DUF3168 domain-containing protein: what its strand face asks of a nanobody

The most distinctive feature of this site is a tryptophan, a large, flat aromatic side chain on a strand of the DUF3168 domain-containing protein. The target's neighboring strand residues add further aromatic and aliphatic surface, nearby helix residues lie along one side, and a few polar and acidic residues complete the patch. The binder was a nanobody, a single antibody domain that reaches its target mainly through three loops, CDR1 to CDR3. Every structure and every effect on binding described here was computed; none was measured.

Target sequence: MIRLEVIKNALLGISSNVYHYAAPPNQTPPYIVWGEDGAHDFVAGNKHMEQAYQGTLDLYTTQENDPLMTSIPNALNDTEVAWYLNSVQYEEDTKLIHYEWVFEV

Starting nanobody sequence: QVQLVESGGGLVQAGGSLRLSCAASGNIGSYNIWGWYRQTPGSQRELVATILINSRYGAGNTNYVDSVKGRFTISGDNAKNTVYLQMSSLKPEDTAVYYCNLISQDLASNNADQYWGQGTQVTVSS

Structure prediction before any mutation:
Amino acid sequence: MIRLEVIKNALLGISSNVYHYAAPPNQTPPYIVWGEDGAHDFVAGNKHMEQAYQGTLDLYTTQENDPLMTSIPNALNDTEVAWYLNSVQYEEDTKLIHYEWVFEV
Amino acid sequence: QVQLVESGGGLVQAGGSLRLSCAASGNIGSYNIWGWYRQTPGSQRELVATILINSRYGAGNTNYVDSVKGRFTISGDNAKNTVYLQMSSLKPEDTAVYYCNLISQDLASNNADQYWGQGTQVTVSS
Repeated sequence: MIRLEVIKNALLGISSNVYHYAAPPNQTPPYIVWGEDGAHDFVAGNKHMEQAYQGTLDLYTTQENDPLMTSIPNALNDTEVAWYLNSVQYEEDTKLIHYEWVFEV
Repeated sequence: QVQLVESGGGLVQAGGSLRLSCAASGNIGSYNIWGWYRQTPGSQRELVATILINSRYGAGNTNYVDSVKGRFTISGDNAKNTVYLQMSSLKPEDTAVYYCNLISQDLASNNADQYWGQGTQVTVSS
């Protein structure tokens, strides 16, 4: 999927700890997990329209000032991907701060 | 351009209550994540609570760290660009400097700006 490869490649440009759907057990923070909501086809007249994807991108970190909190949206801006930060929360089980962005390609 | 002003800190006996306020001056976006953090000397800032406030739909999801659930309540006033932290059943362990945080967004601009207040001291005596 060429459009999803854009997200993956942008994230790999700023971190090596980038995982699709799930991180390995005991992954050392900071790490990034991303995933899509699936593909949607449009049909206009007798031709298929370009597919669109929506998904989430999650940063898990021990520090509220982690540089990745800035680097992630900057990387997405370079790719023309629409995004917004959807939540900031503390994950009690892992003792990590969790930032969640929503994106659309 | 946005400045956050915290107020409402002070000295209180254990079991008491305080209400913190944080007001934003200047223009903020329409899709905002507000947070309260706290810090003791020698430690990193700790997230306490967050609230999502959408200018069209009002307050949305709240999140709390376990140590304050049931005792602290985060809330907001859209018209005043202000969030509150109602703290009840205070314990000496809640003693810290409390900081207001705002992540301010306009969904159309693909942009988010982060702001911090200068902090307000909360001291809970036993």

Residues were numbered sequentially along each chain as shown, so the nanobody numbers follow no antibody scheme. The tryptophan is the target's Trp83. In the starting model, binder Asn110 and Ala112, both in CDR3, packed against it. CDR1 and CDR2 covered the target's strand from Tyr84 to Val88, and framework residues reached the target's Glu64, Gln89, Tyr90 and Glu92. Each mutant below was built on the reference, meaning the best-ranked design up to that point.

The first mutant carried T50F/L107Y, one substitution in CDR2 and one in CDR3. It was inferior by the score, and the reference stayed as it was. Thr50 had packed on the target's Val88 and its side chain had hydrogen-bonded to that residue's backbone, while Leu107 had packed on the target's Tyr84. The mutant's pose was too uncertain to read new contacts from. Phenylalanine cannot make the hydrogen bond threonine made, which may have contributed, but the two substitutions were not separated.

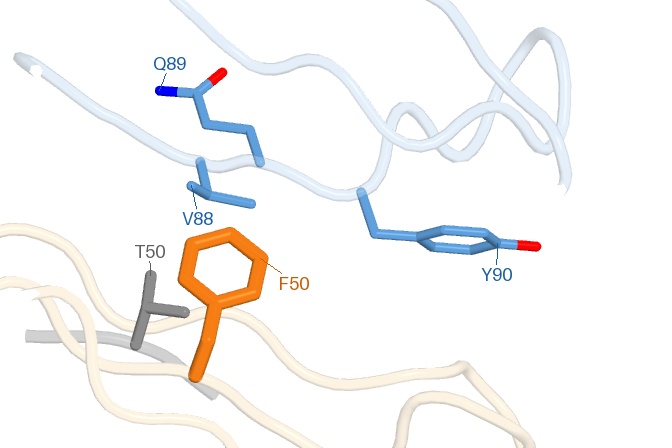
Close-up of T50F, with the old side chain in gray, the new one in orange and the target's Val88, Gln89 and Tyr90 in blue. Dashes in these pictures mark polar contacts in a single prediction; only those that persist from model to model count as bonds in the text.

Next came N110Y, a single substitution in CDR3. Predicted affinity was lower, and the reference was kept. Asn110 had been the busiest polar residue in the interface. Its backbone and side chain both hydrogen-bonded to the target's Asn77, its side chain also reached the backbone of the target's Val81 and Trp83, and it packed on Trp83. No trustworthy pose came back for the tyrosine. A plausible reason is size: tyrosine is much bulkier than asparagine and lacks its amide.

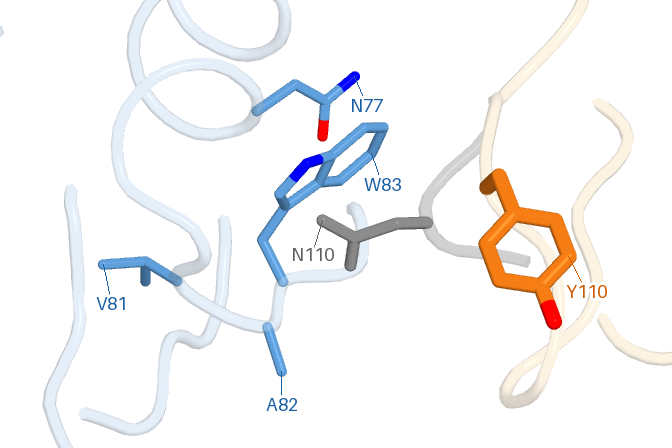
Close-up of N110Y, laid onto the earlier design's pose, with the target's Asn77, Val81, Ala82 and Trp83.

The mutant I33T/L107F changed CDR1 and CDR3 together. It was predicted to impair binding, so neither substitution was carried forward. Ile33 had packed on the target's Leu85, Ser87 and Val88, and Leu107 on its Tyr84. The new contacts could not be modelled reliably. Threonine is more polar than isoleucine and probably suits the aliphatic Leu85 and Val88 less well, though the share owed to L107F is unknown.

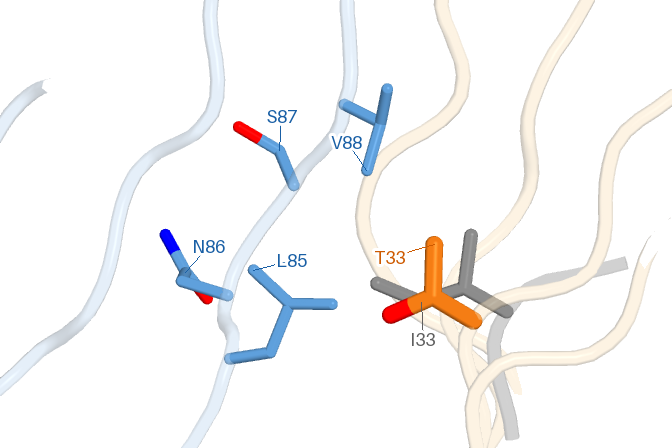
Close-up of I33T, with the target's Leu85, Asn86, Ser87 and Val88.

Y31F/N110S followed, in CDR1 and CDR3. This mutant too was inferior by the score, and the reference did not change. Tyr31 had packed on the target's Tyr84 and hydrogen-bonded to its Asn86; Asn110 still had the network around Asn77 and Trp83 described above. The model placed the mutant without confidence. Phenylalanine has no hydroxyl, and serine is shorter than asparagine and has no amide, so polar contacts may have been lost at both positions.

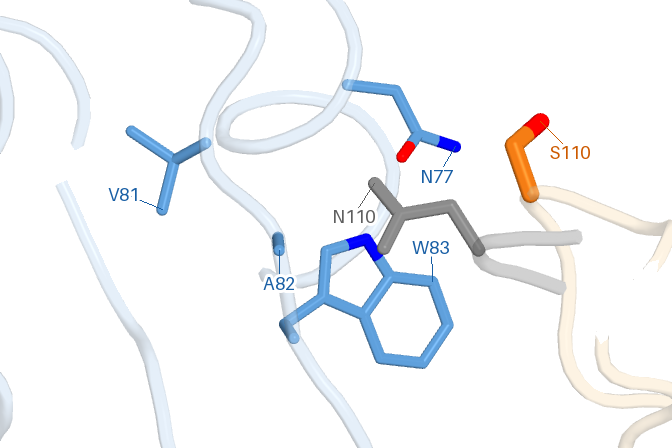
Close-up of N110S, laid onto the earlier design's pose, with the target's Asn77, Val81, Ala82 and Trp83.

In I103W/N110I, both substitutions fell in CDR3. Predicted affinity was again lower, and the reference stood. Ile103 had packed on the target's Leu85, and Asn110 had held its hydrogen bonds to Asn77, Val81 and Trp83. With no dependable pose, the fate of those contacts is unknown. An isoleucine side chain cannot hydrogen-bond at all, which is a likely part of the cost, but the larger tryptophan at 103 may have mattered as well.

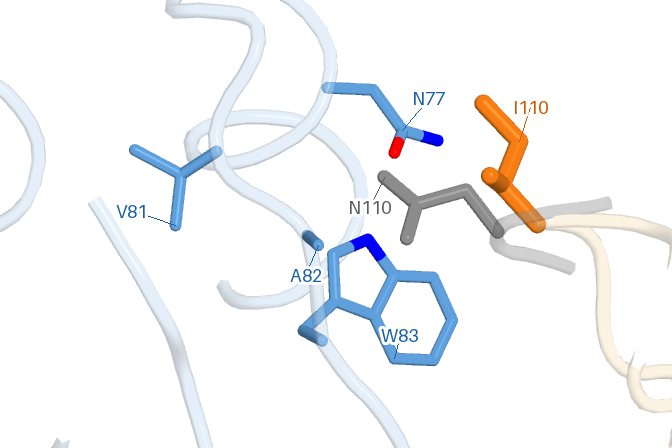
Close-up of N110I, laid onto the earlier design's pose, with the target's Asn77, Val81, Ala82 and Trp83.

A108G/N111S altered two CDR3 residues that did little at the interface. The mutant was predicted to impair binding, and the reference was retained. Ala108 had made no lasting contact with the target, and Asn111 had only grazed Trp83. The contacts therefore do not explain the result, and the mutant's own pose was unreliable. Glycine makes a loop more flexible, which is one possible cause.

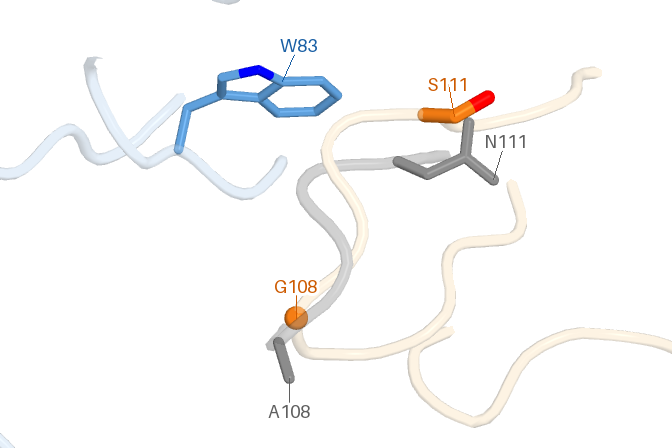
Close-up of N111S and A108G, with the target's Trp83.

S109Y/A112I also paired two CDR3 substitutions. This mutant was superior by the score, and by a large margin, so it became the new reference. Ala112 had touched only the target's Trp83. Ile112 packed on Trp83 and also on Met69, Pro73 and Leu85, while residue 109 made no steady contact either before or after. One hydrogen bond, from the side chain of Asn110 to the backbone of Trp83, disappeared. The likeliest reason for the gain is the larger apolar side chain at 112 against an apolar part of the target, but the substitutions came together and S109Y cannot be ruled out as a contributor.

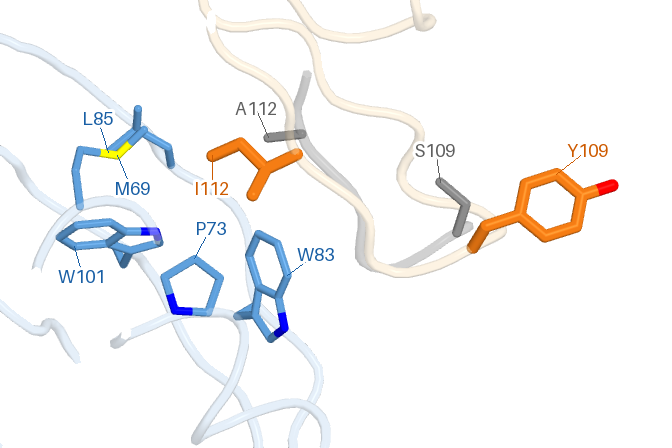
Close-up of A112I and S109Y, with the target's Met69, Pro73, Trp83, Leu85 and Trp101.

On that new reference, T50L/N111F changed CDR2 and CDR3. Predicted affinity was far lower, and the mutant was dropped. Thr50 had still packed on the target's Val88 and hydrogen-bonded to its backbone, and Asn111 had still made only slight contact with Trp83. The new pose was not dependable. Leucine, like phenylalanine before it, cannot replace threonine's hydrogen bond, but the bulky Phe111 may have done as much harm or more.

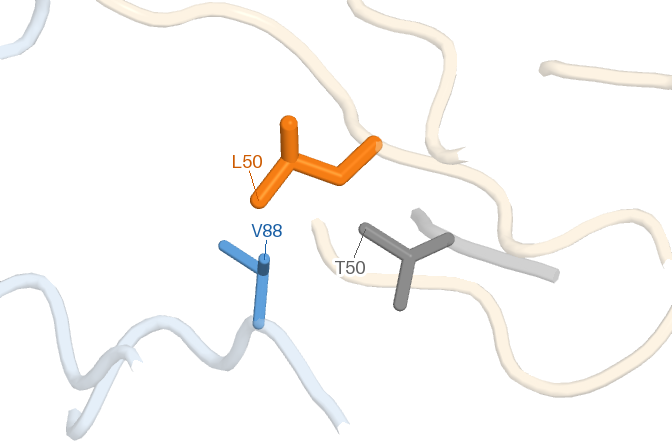
Close-up of T50L, with the target's Val88.

The next mutant held N110Q alone, a substitution that keeps the amide and lengthens the side chain by one carbon. It was predicted to improve binding and became the reference. Gln110 kept the backbone and side-chain hydrogen bonds to the target's Asn77, the side-chain bond to the backbone of Val81 and the packing on Trp83. It also regained the bond to the backbone of Trp83 that had been missing since the previous change of reference. The longer amide side chain probably accounts for that extra reach.

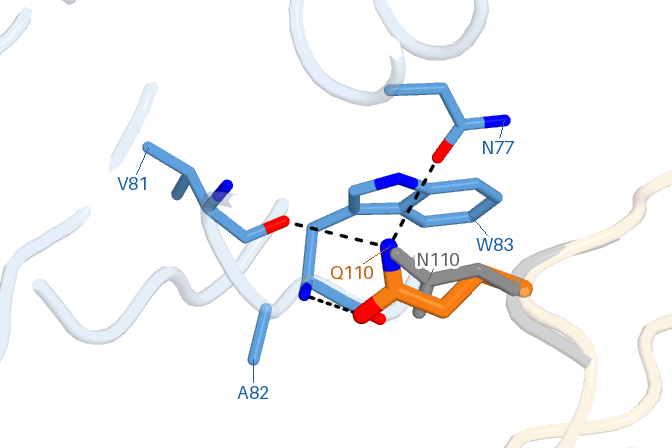
Close-up of N110Q, with the target's Asn77, Val81, Ala82 and Trp83.

Y31L/N111T then joined a CDR1 substitution to one in CDR3. The mutant was superior by the score, and both substitutions were carried forward. By this stage Tyr31 packed on the target's Tyr84 but no longer showed its hydrogen bond to Asn86, and Leu31 kept the same packing. Thr111, like Asn111, made only marginal contact with Trp83. Elsewhere, binder Ile103 gained packing on the target's Met69 and Ile33 lost contact with Asn86. Leucine may be adequate against Tyr84 without a polar group left unpaired, but the gain cannot be assigned to either substitution.

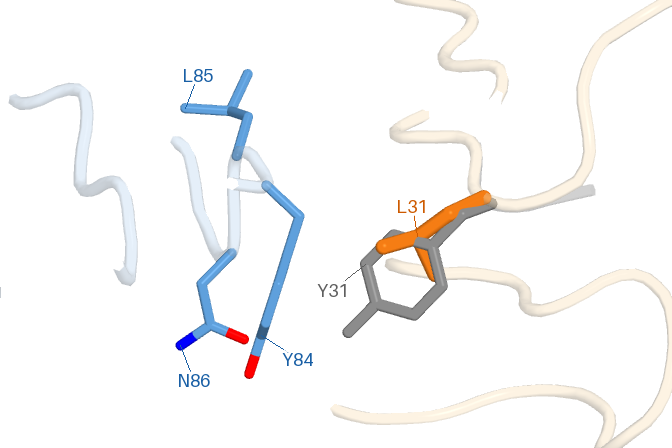
Close-up of Y31L, with the target's Tyr84, Leu85 and Asn86.

T50V/T111W returned to CDR2 and CDR3. It was predicted to impair binding, leaving the reference in place. Val50 still packed on the target's Val88 but lost the hydrogen bond to its backbone, and Trp111, despite its size, gained no real hold on Trp83. Ile112 also lost its contact with Met69, while Leu47 moved from Gln89 to Tyr90 and Leu107 picked up Tyr84. The missing hydrogen bond is a reasonable suspect, since valine is close to threonine in size but has no hydroxyl.

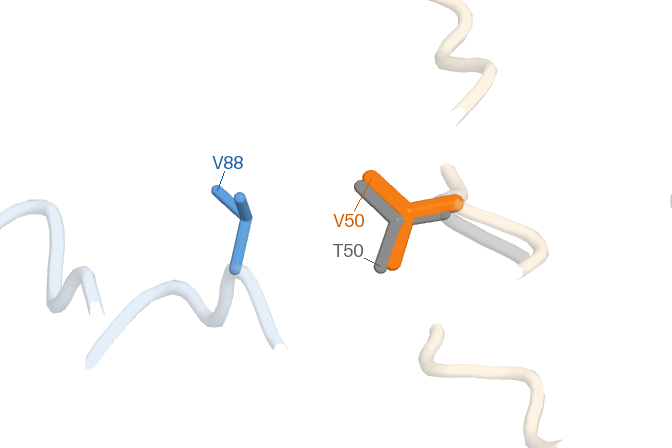
Close-up of T50V, with the target's Val88.

T50A tested as a single substitution at the same CDR2 position. Predicted affinity was lower, and threonine stayed. Alanine lost the hydrogen bond to the backbone of the target's Val88 and nearly all the packing on that residue. Leu47 gained contact with Tyr90 and Val65 with Glu92, while Gln114 let go of Met69. With nothing else changed, this result supports the inference that threonine's hydroxyl and bulk both help here.

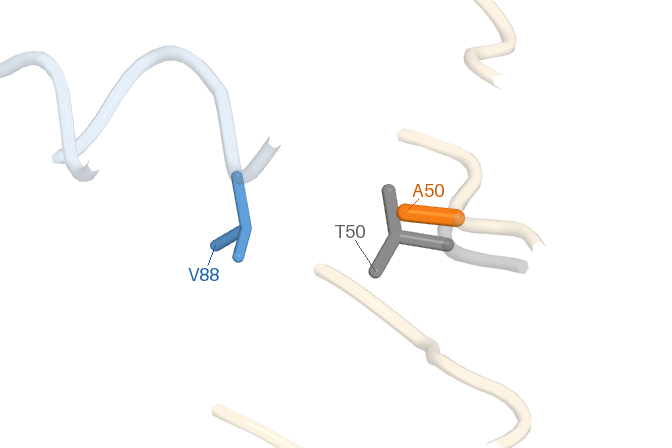
Close-up of T50A, with the target's Val88.

Q110V replaced the CDR3 amide with a small apolar side chain. The mutant was inferior by the score, and Gln110 remained. Val110 kept the backbone hydrogen bond to the target's Asn77 and packed on both Asn77 and Trp83. What vanished were the side-chain hydrogen bonds to Asn77 and to the backbone of Val81 and Trp83. Packing alone apparently did not make up for them.

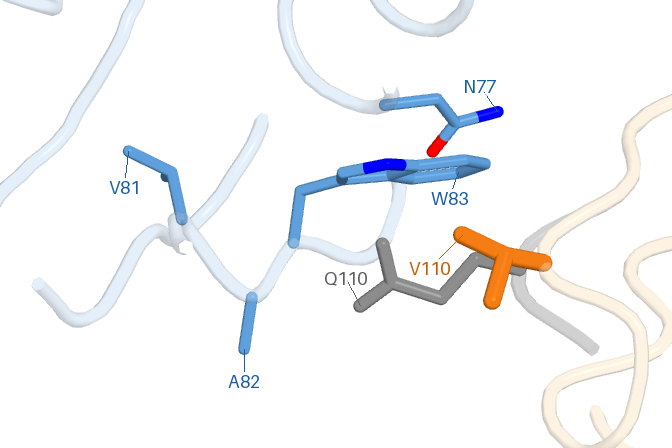
Close-up of Q110V, with the target's Asn77, Val81, Ala82 and Trp83.

Q114R placed a positive charge near the end of CDR3. By the score it was neither superior nor inferior to any meaningful degree, and the reference was kept. Gln114 had packed on the target's Met69. Arg114 did the same and added side-chain hydrogen bonds to the backbone of Glu64 and to Tyr99, while Leu47 gained contact with Tyr90. The added contacts brought no predicted benefit, perhaps because a charged group gives up favorable contact with water when it is buried.

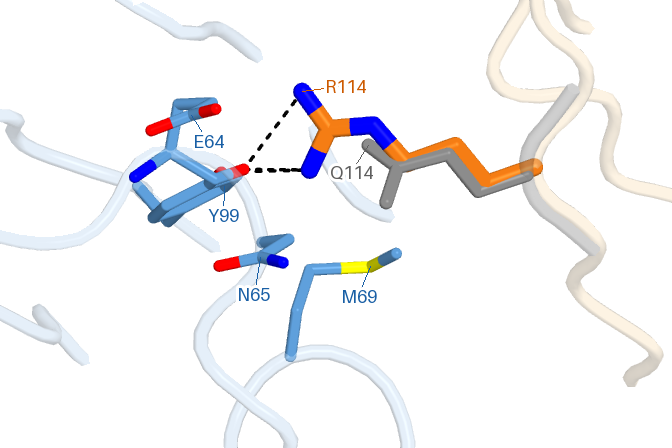
Close-up of Q114R, with the target's Glu64, Asn65, Met69 and Tyr99.

Q110E exchanged the amide for a carboxylate of almost the same size. Predicted affinity was far lower, and the mutant was set aside. Only the backbone hydrogen bond to the target's Asn77 survived; the side-chain bonds and the packing on Trp83 were gone, and Gln105 lost its contact with Tyr84. As the shape hardly changed, the negative charge and the loss of the amide's NH₂ group are the likely cause.

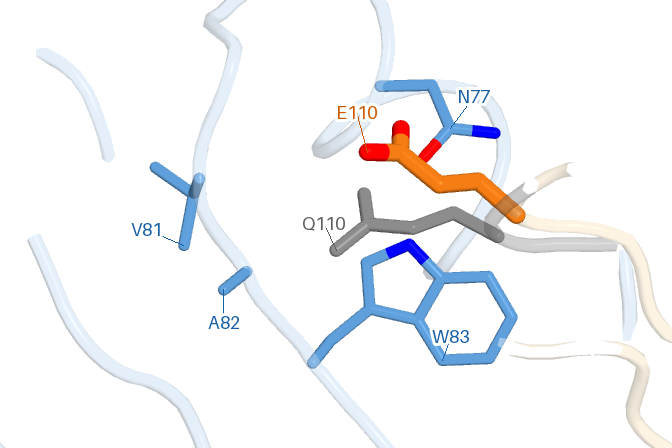
Close-up of Q110E, with the target's Asn77, Val81, Ala82 and Trp83.

I103T/I112V trimmed two apolar CDR3 side chains at once. The mutant was predicted to impair binding severely, and both isoleucines stayed. Ile103 had packed on the target's Met69 and Leu85, and Ile112 on Met69, Pro73, Trp83 and Leu85. No firm pose emerged for the replacements. Threonine is more polar and valine smaller, so weaker apolar packing is a fair inference, with the two contributions unresolved.

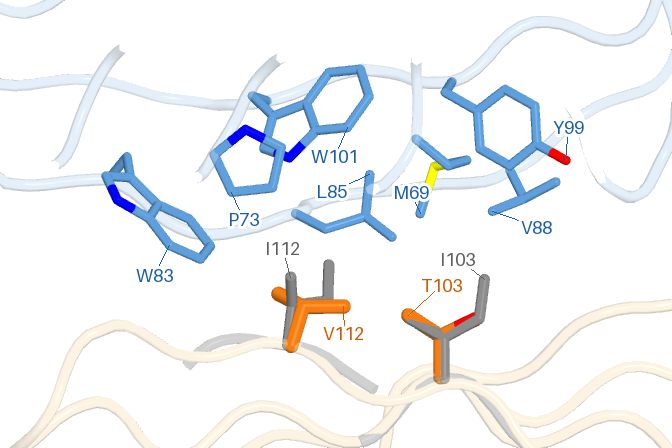
Close-up of I112V and I103T, with the target's Met69, Pro73, Trp83, Leu85, Val88, Tyr99 and Trp101.

L52I swapped one aliphatic residue for its isomer in CDR2. Predicted affinity was essentially unchanged, and the reference was not replaced. Leu52 had made only light contact with the target's Leu85 and Asn86; Ile52 packed more definitely on Asn86. Meanwhile Gln44, in the framework, lost its side-chain hydrogen bond to the backbone of Thr62. The small gain and small loss may have offset each other.

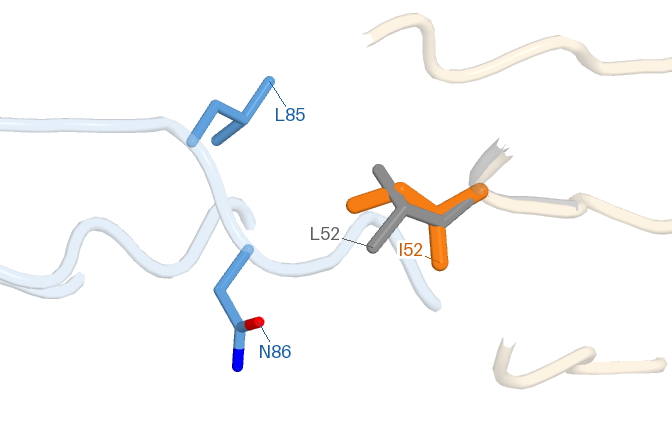
Close-up of L52I, with the target's Leu85 and Asn86.

L31R/Q114E introduced a positive charge in CDR1 and a negative one in CDR3. The mutant was inferior by the score, by a wide margin, and was not kept. Arg31 still packed on the target's Tyr84 and added side-chain hydrogen bonds to the backbone of Leu85 and Asn86. Glu114 still packed on Met69, Leu47 gained Tyr90, and Gln105 lost Tyr84. The contact list looks too favorable to explain so large a drop. The cost of burying charge is a possible reason, and the pair does not show which residue was responsible.

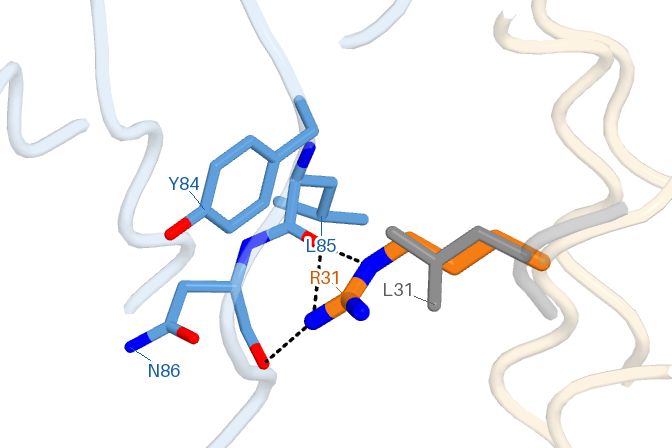
Close-up of L31R, with the target's Tyr84, Leu85 and Asn86.

I33L made a similarly small aliphatic exchange in CDR1. It was predicted to impair binding, and isoleucine was retained. Leu33 packed on the same target residues as before, Leu85, Ser87 and Val88. Leu47 gained Tyr90, and Gln44 lost its bond to Thr62, a loss also seen with L52I, where the ranking held steady. The contacts thus give no clear explanation; the different branching of the two side chains may affect how well they fit.

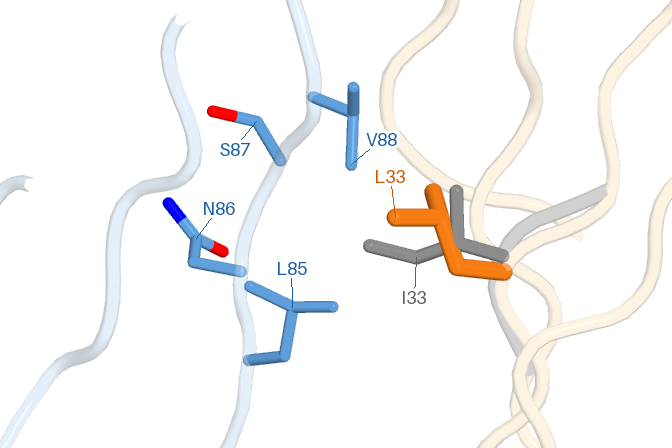
Close-up of I33L, with the target's Leu85, Asn86, Ser87 and Val88.

The best design overall was therefore the reference set by Y31L/N111T. It carried Y31L, S109Y, N110Q, N111T and A112I relative to the start, and its predicted affinity was far higher than that of the starting nanobody.

Final nanobody sequence: QVQLVESGGGLVQAGGSLRLSCAASGNIGSLNIWGWYRQTPGSQRELVATILINSRYGAGNTNYVDSVKGRFTISGDNAKNTVYLQMSSLKPEDTAVYYCNLISQDLAYQTIDQYWGQGTQVTVSS

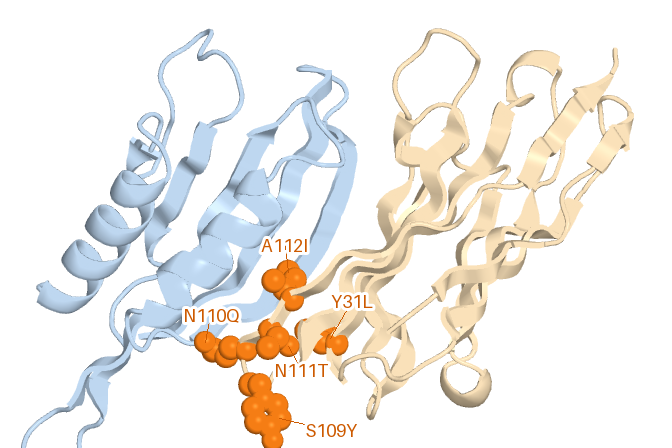
The whole final complex, with the target in pale blue, the binder in pale orange and the side chains that differ from the start as orange spheres.

Taken together, the predictions favor a binder that meets this target with apolar side chains over its hydrophobic surface and a neutral amide beside Trp83. Position 110 carries the clearest lesson. Glutamine ranked above asparagine, while valine and glutamate, each tried alone, ranked below glutamine, glutamate far below. Tyrosine alone also ranked below asparagine, and serine and isoleucine did so in paired mutants. The position appears to need an amide long enough to reach Asn77 and the backbone of Val81 and Trp83.

Position 112 seems to want a sizable aliphatic side chain against Met69, Pro73, Trp83 and Leu85. Isoleucine arrived with S109Y, and valine was tried only alongside I103T, so this advice is less secure. Isoleucine at 103 is likewise favored over tryptophan and threonine, but only from paired mutants. At position 33, isoleucine was preferred to leucine in a direct comparison, and threonine also fared worse in a pair.

Position 50 favors threonine, which combines packing on Val88 with a hydrogen bond to its backbone. Alanine alone was worse, as were the pairs containing valine, leucine or phenylalanine. Leucine is acceptable at position 31 against Tyr84, though its own contribution is unproven. Positions 52 and 114 tolerated isoleucine and arginine respectively, without gain.

The changes to avoid are a negative charge at 110, loss of the hydroxyl at 50 and, more tentatively, bulky aromatics at 111 and the charged pair Arg31 and Glu114. Extra contacts alone are a poor guide: Arg114 added hydrogen bonds without any predicted improvement.